A minibinder for a Capnocytophaga Roadblock/LAMTOR2 protein

The surface this binder covers brings together a helix near the target's N-terminus, nearby strands, a loop bearing an aspartate and a tyrosine, and the phenylalanines at the C-terminus. It belongs to a Roadblock/LAMTOR2 domain-containing protein from Capnocytophaga. Every structure and outcome here is computed by a predictive model, and none is measured.

Target sequence: MTSTNEKLTASQLQLMLDAHCQDMKANMPGFLFYGILSCADGYILSRASANAEASRIIEQGSAFHLTIVNQVKMVVESNKELGNLELDYILIETSKITFMLMISALGKFFSITALDRAKANMGISRALLYKCKAEFGTMLDDFF

Starting binder, 77 residues: SITPEELRREMAAIRDRLARGDFSPEAFEEMKSFLLRRLKAVMPDPNASEAKRGYRDLLITVEQHEEAWRAEEAARQ

Computed backbone of the complex, before any changes:
Amino acid sequence: MTSTNEKLTASQLQLMLDAHCQDMKANMPGFLFYGILSCADGYILSRASANAEASRIIEQGSAFHLTIVNQVKMVVESNKELGNLELDYILIETSKITFMLMISALGKFFSITALDRAKANMGISRALLYKCKAEFGTMLDDFF
Amino acid sequence: SITPEELRREMAAIRDRLARGDFSPEAFEEMKSFLLRRLKAVMPDPNASEAKRGYRDLLITVEQHEEAWRAEEAARQ
Repeated sequence: MTSTNEKLTASQLQLMLDAHCQDMKANMPGFLFYGILSCADGYILSRASANAEASRIIEQGSAFHLTIVNQVKMVVESNKELGNLELDYILIETSKITFMLMISALGKFFSITALDRAKANMGISRALLYKCKAEFGTMLDDFF
Repeated sequence: SITPEELRREMAAIRDRLARGDFSPEAFEEMKSFLLRRLKAVMPDPNASEAKRGYRDLLITVEQHEEAWRAEEAARQ
């Protein structure tokens, strides 16, 4: 990030999101897919994938990930006995693929990360996602 | 709440302005402000994927035309 005080154009935002998705592809062990989506309907703002088949399968399933994010957020935030809880991220481990779903601070956007479970490094991947949530989540919430 | 016909008409009007070369600082600001306002309004709508894509793509197109036009104007000076 060069400056937090500059007004972004739609073109600059799209270039930054596209570059970010490519950086996640380059830096996540076991990378299969990373996308940034609207919480309203799963509209994809930007994505990167390891191959066309991974992209097709995960994008076609994005409505289910959206449903999971919205339902888990509702359950977590409705529980008042533990104070005011906020959803951070959701980890879904399958036998072959690890999914991580992360939501922006204002809840307008979420990301889908899919990693080959055998190659994934959860410490590295989580650290990358938290850094990006802080940087891009705020930018997206403010722009839209 | 925008109909597909209204979306097409709004998009065509902007495309027609670009095709005519209706280029001035005021013209670009009018087109950008309109499209950004529409894009922000439809982003939270769960049933507006086509509109979101359309407004975003056209806004980027207008911005690209403006950048090219300003570069050309600067080179003439």

The binder's second helix lays hydrophobic side chains against target Phe109, Phe143 and Phe144. Its third helix runs from target Asp41 and Tyr43 across to target Ala10 and Ser11. Each trial edits the parent, meaning the best design so far, and is compared with it. Residues belong to the binder unless assigned to the target.

Trial 1 combines p.Leu39Gly and p.Met43Val in the second helix. Leu39 rests against target Phe144, and Met43 against target Tyr43, Phe109 and Phe144. The variant ranks far worse. It cannot be placed reliably on the target, probably because shorter side chains leave these aromatic rings uncovered, and glycine may also loosen the helix.

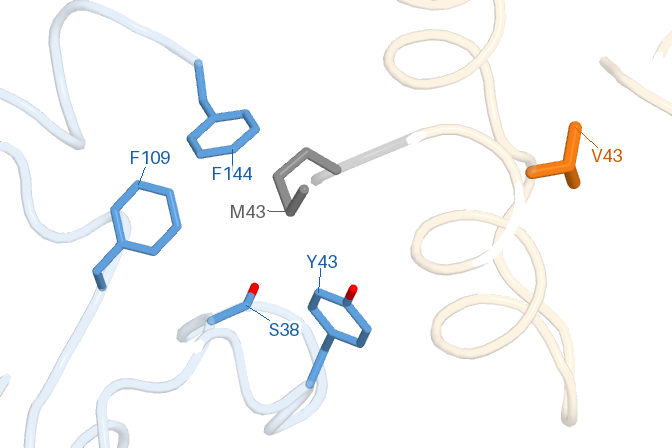
The edit p.Met43Val, overlaid on the parent's pose near target Ser38, Tyr43, Phe109 and Phe144, with the old side chain gray, the new one orange and target residues blue. These views use one predicted model apiece and draw its polar contacts as dashes; some don't hold up in repeat predictions, and the text doesn't count them.

Trial 2 makes only p.Lys40Ile, at a second-helix lysine that grazes target Phe143. The result is a large predicted loss. The binder's position becomes uncertain, which so faint an original contact does not explain.

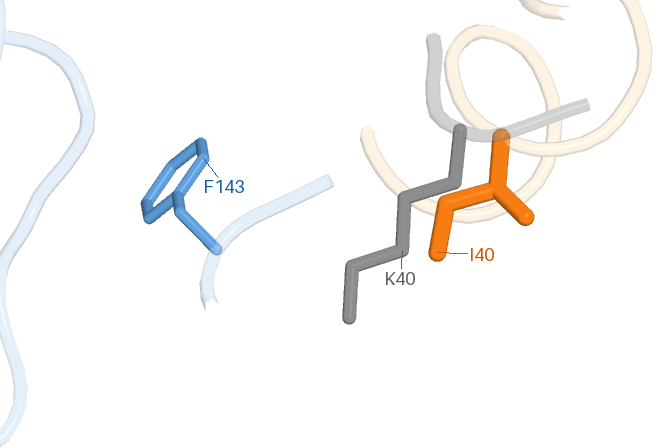
The edit p.Lys40Ile, overlaid on the parent's pose beside target Phe143.

Trial 3 brings together p.Met43His, p.Asp45Lys and p.Ala48Lys. Met43 sits among the target's aromatic rings, while in the following loop Asp45 brushes target Ala40 and Asp41, and Ala48 brushes the same aspartate. This is a far poorer predicted binder. No dependable arrangement emerges. Polar, rigid histidine may fit badly where methionine lay, though the lysines could also contribute.

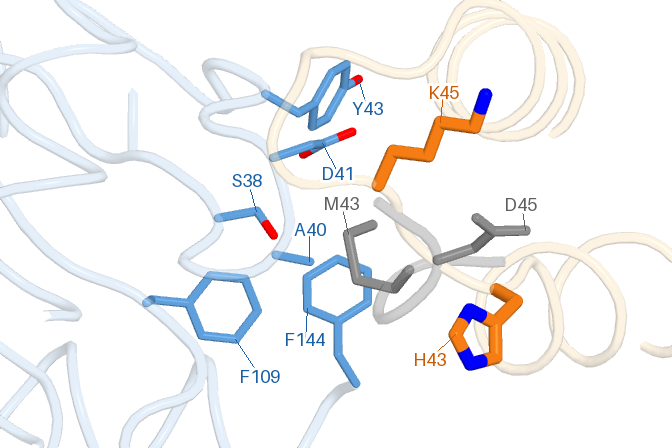
The edits p.Met43His and p.Asp45Lys on the parent's pose, with target Ala40, Asp41, Tyr43, Phe109 and Phe144.

Trial 4 joins p.Lys40Ile to p.Lys52Phe and p.Gln64Tyr. Lys40 skims target Phe143. In the third helix, Lys52 forms a salt bridge with target Asp41 and leans on target Tyr43, while Gln64 has no lasting contact. The set is predicted to be very damaging, and the complex is left undefined. Phenylalanine cannot keep the salt bridge, but p.Lys40Ile alone already harms this parent.

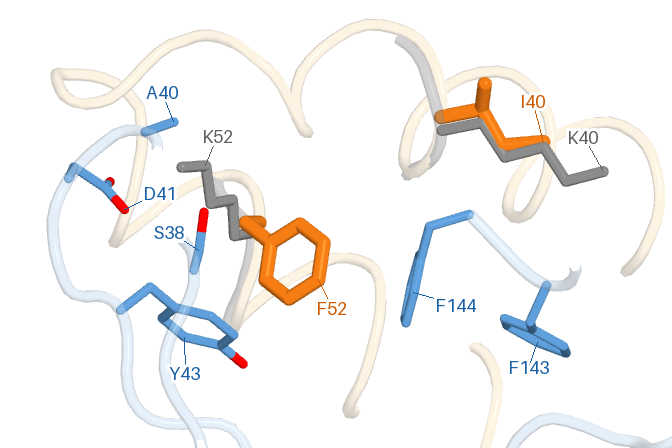
The edits p.Lys40Ile and p.Lys52Phe on the parent's pose, with target Asp41, Tyr43, Phe143 and Phe144.

Trial 5 introduces p.Arg15Glu, p.Asp45Asn and p.Arg56Trp. Arg15, in the first helix, makes no regular contact, Asp45 brushes target Ala40 and Asp41, and Arg56, in the third helix, hydrogen-bonds to target Gln14 and Tyr43. The modelled interaction gets much stronger, and all three edits enter the new parent.

Trp56 lies against target Ala10, Leu13, Gln14, Phe143 and Phe144, and still hydrogen-bonds to the glutamine. Contacts at positions 15 and 45 are unchanged. The backbones of Ala48 and Ser49 gain hydrogen bonds to target Asp41, and Ser49 settles against target Tyr43 as Met43 leaves it. Tryptophan is the likeliest cause, since its broad ring covers hydrophobic surface while offering a hydrogen-bond donor, but the trial does not isolate it.

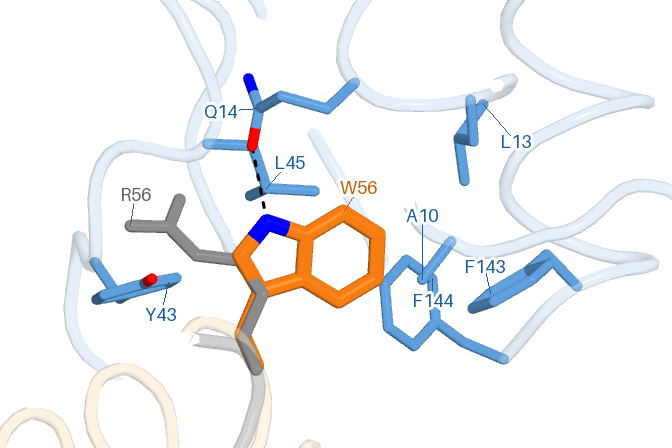
The edit p.Arg56Trp among target Ala10, Leu13, Gln14, Tyr43, Leu45, Phe143 and Phe144.

Trial 6 alters the third helix with p.Arg53Phe, p.Ile60Ser and p.Glu63Ser. Arg53 lies on target Tyr43, and Ile60 on target Ala10 and Gln14. Glu63 meets target Thr9 and Ala10, and hydrogen-bonds to the backbone of target Ala10 and Ser11 and to that serine's side chain. The design ranks far worse, with no trustworthy placement. Serine is probably too short to replace either the isoleucine's packing or the glutamate's bonds.

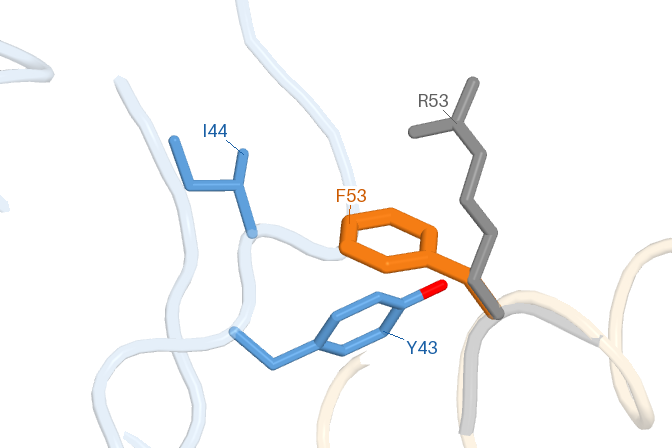
The edit p.Arg53Phe, superimposed on the parent's pose by target Tyr43 and Ile44.

Trial 7 pairs p.Met43Ser with p.Lys52Arg. Met43 touches target Phe109 and Phe144, and Lys52 engages target Asp41 and Tyr43. The modelled interaction gets much weaker. Arg52 keeps the salt bridge and the tyrosine contact, but Ser43 only grazes target Ala40. Leu39 also leaves target Phe144, and the backbone bonds from Ala48 and Ser49 to target Asp41 disappear. Lost hydrophobic packing is a plausible cause, although the bulkier arginine may also disturb the loop.

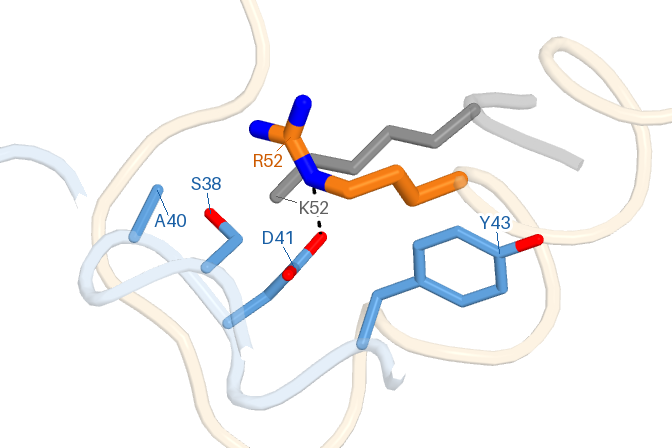
The edit p.Lys52Arg beside target Ser38, Ala40, Asp41 and Tyr43.

Trial 8 tests p.Pro46Tyr and p.Glu63Asn. Pro46, in the loop, lightly touches target Ala40 and Asp41, while Glu63 bonds to target Ala10 and Ser11. A large predicted loss follows, and the binding geometry is uncertain. Glutamate seems suited to capping exposed backbone NH groups at the start of the target's helix, a job that shorter, neutral asparagine would do less well. The loop edit may matter too.

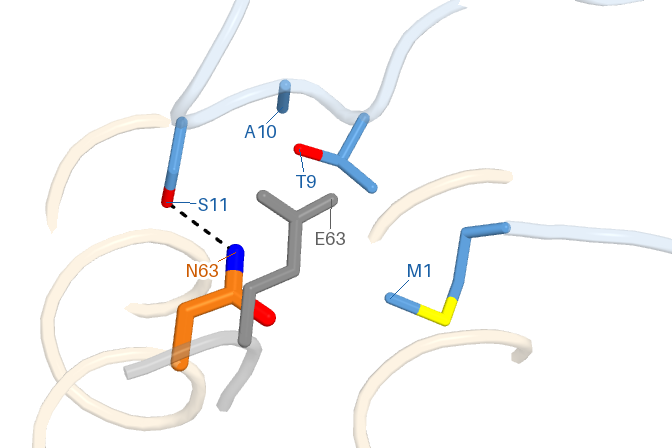
The edit p.Glu63Asn with target Met1, Thr9, Ala10 and Ser11.

Trial 9 applies p.Lys52Arg at the salt bridge to target Asp41, along with p.Glu72Ala at a third-helix site with no persistent contact. The variant is a far poorer predicted binder and has no clear placement. Suspicion falls on arginine, suggesting that positive charge alone is insufficient here, though an indirect effect of Ala72 remains possible.

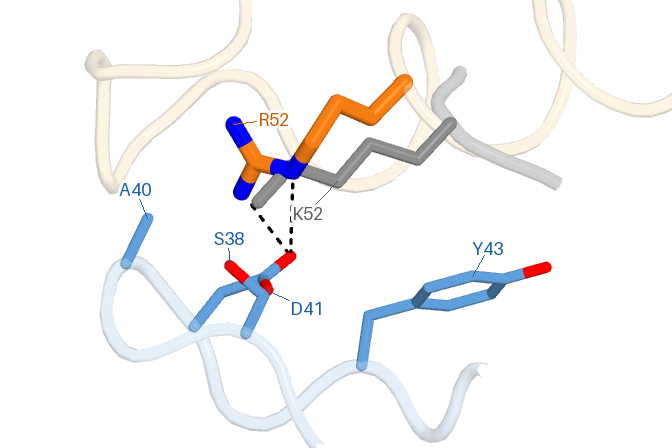
The edit p.Lys52Arg near target Ser38, Ala40, Asp41 and Tyr43.

Trial 10 combines p.Lys40Ile with p.Pro46Thr. In this parent Lys40 rests on target Phe144, and Pro46 skims target Ala40 and Asp41. The pair is predicted to be advantageous and is carried forward. Ile40 only brushes target Phe143, and Thr46 keeps the proline's light contacts, so the contacts offer little explanation. Since the same isoleucine is a large predicted loss in trial 2, its effect appears to depend on the surrounding sequence.

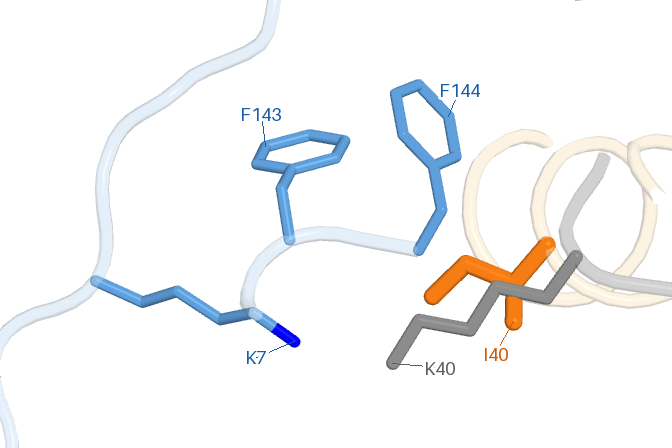
The edit p.Lys40Ile with target Lys7, Phe143 and Phe144.

Trial 11 makes only p.Leu36Arg, at a second-helix leucine lying against target Phe143. It ranks better and becomes the parent. Arg36 retains that contact and adds a hydrogen bond to the backbone of target Leu8, while Trp56 now also reaches target Leu17 and Leu45. Arginine's aliphatic stem probably stands in for leucine, leaving its polar tip free to find the backbone.

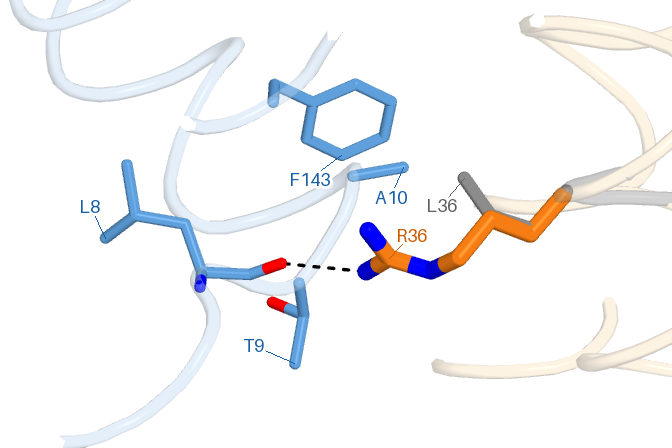
The edit p.Leu36Arg beside target Leu8, Thr9, Ala10 and Phe143.

Trial 12 introduces p.Asn45Lys, p.Thr46His and p.Ile60Asn. Both loop residues graze target Ala40 and Asp41, and Ile60 covers target Ala10 and Gln14. The modelled interaction gets much weaker. The loop contacts stay faint, Met43 regains target Tyr43, and Asn60 shifts to touch and hydrogen-bond with target Ser11. A new polar bond may be poor compensation for the isoleucine's packing, though the loop edits could share responsibility.

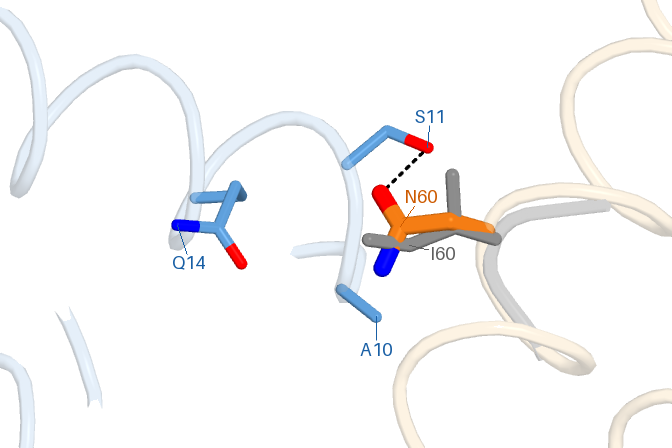
The edit p.Ile60Asn with target Ala10, Ser11 and Gln14.

Trial 13 pairs p.Ile40Tyr with p.Met43Arg. In the current parent both old residues contact target Phe144, and Met43 also meets target Phe109. The edits are predicted to be very damaging, and no convincing complex forms. Burying a charge among phenylalanines is likely costly, and tyrosine may crowd the patch.

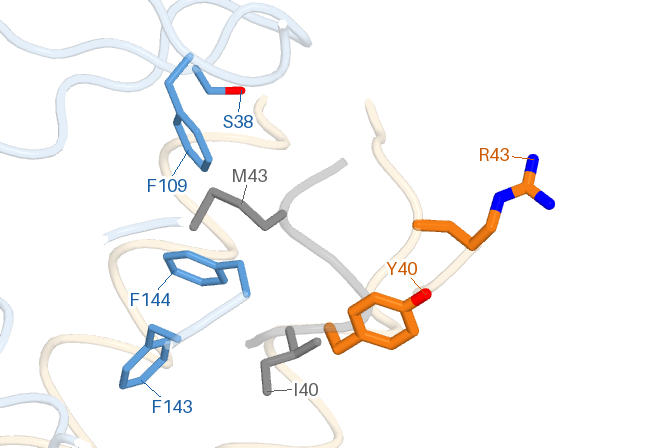
The edits p.Ile40Tyr and p.Met43Arg on the parent's pose, with target Ser38, Phe109, Phe143 and Phe144.

Trial 14 makes p.Ile40Gln and p.Glu63Ala, changing the residue against target Phe144 and the one bonded to target Ala10 and Ser11. It ranks far worse, and the binder's position is unresolved. Alanine has no side-chain group to cap a helix, which fits the other replacements of Glu63, but here too a companion edit clouds the attribution.

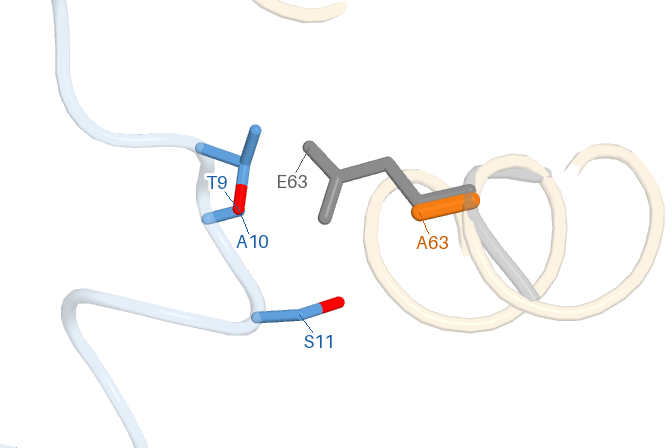
The edit p.Glu63Ala near target Thr9, Ala10 and Ser11.

Trial 15 combines p.Asn47His, p.Ser49Glu and p.Lys52Val. The loop's Asn47 brushes target Asp41, Ser49 hydrogen-bonds to it and Lys52 pairs with its charge; the latter two also lie on target Tyr43. The outcome is a large predicted loss, without a reliable placement. Removing a positive charge and adding a negative one beside the target's aspartate probably turns attraction into repulsion.

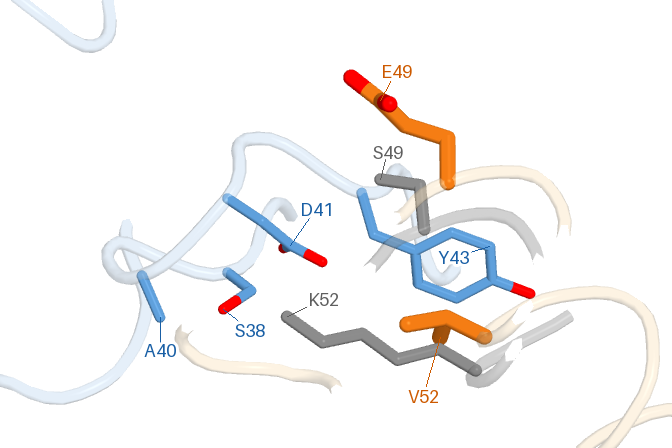
The edits p.Lys52Val and p.Ser49Glu on the parent's pose, with target Ser38, Ala40, Asp41 and Tyr43.

Trial 16 restores starting residues through p.Ile40Lys, p.Thr46Pro and p.Trp56Arg. Ile40 touches target Phe144, Thr46 skims target Ala40 and Asp41, and Trp56 contacts target Leu13, Gln14, Leu17, Leu45 and Phe144. This is a far poorer predicted binder. Lys40 and Pro46 keep their predecessors' contacts, and Met43 regains target Tyr43. Arg56 hydrogen-bonds to target Gln14 and the backbone of target Leu45 but lacks the ring's packing. That supports a central role for tryptophan, although the edits of trial 10 are undone as well.

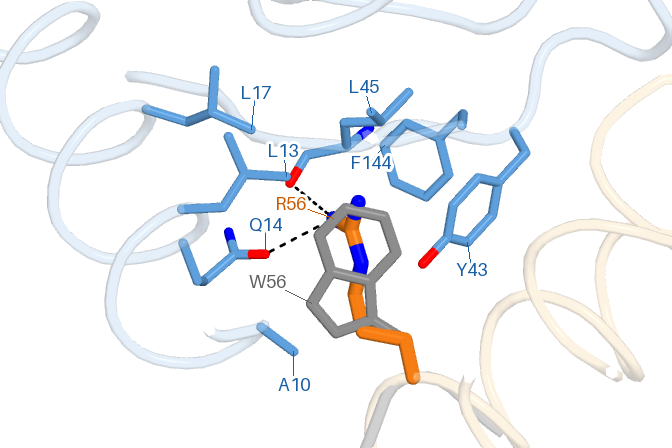
The edit p.Trp56Arg among target Ala10, Leu13, Gln14, Leu17, Tyr43, Leu45 and Phe144.

The best design overall comes from trial 11 and ranks far better than the start. It carries p.Arg15Glu, p.Leu36Arg, p.Lys40Ile, p.Asp45Asn, p.Pro46Thr and p.Arg56Trp, and its interface is predicted with confidence.

Final binder: SITPEELRREMAAIEDRLARGDFSPEAFEEMKSFLRRRLIAVMPNTNASEAKRGYWDLLITVEQHEEAWRAEEAARQ

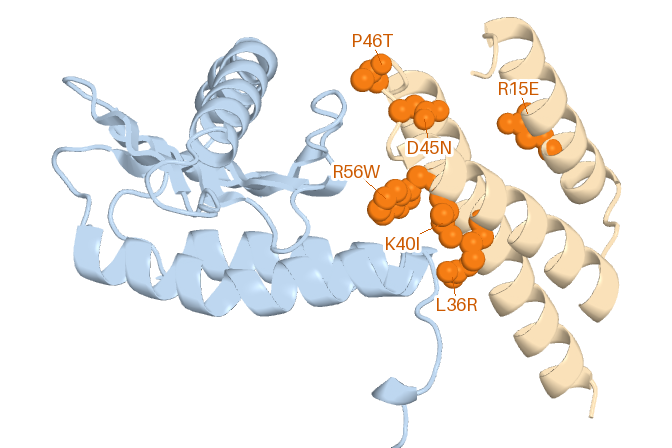
The final complex, with the target pale blue, the binder pale orange and side chains that differ from the start shown as orange spheres.

Against this target, the predictions favor a hydrophobic centre with polar anchors around it. Trp56 covers target Leu13, Leu17, Leu45 and Phe144 while bonding to target Gln14. Leu39, Met43 and, in a suitable background, Ile40 cover the target's phenylalanines, and Leu59 and Ile60 cover target Ala10. The favored anchors are Ser49 and Lys52 at target Asp41, Glu63 at the start of the target's helix, and Arg36 reaching the backbone of target Leu8, the only predicted gain traced to a single edit.

The cautions come from combined edits and are less certain position by position. The predictions disfavor short, polar or charged replacements for Met43, small polar residues at 60, arginine at 56, shorter neutral residues at 63, and replacing Lys52, even with arginine.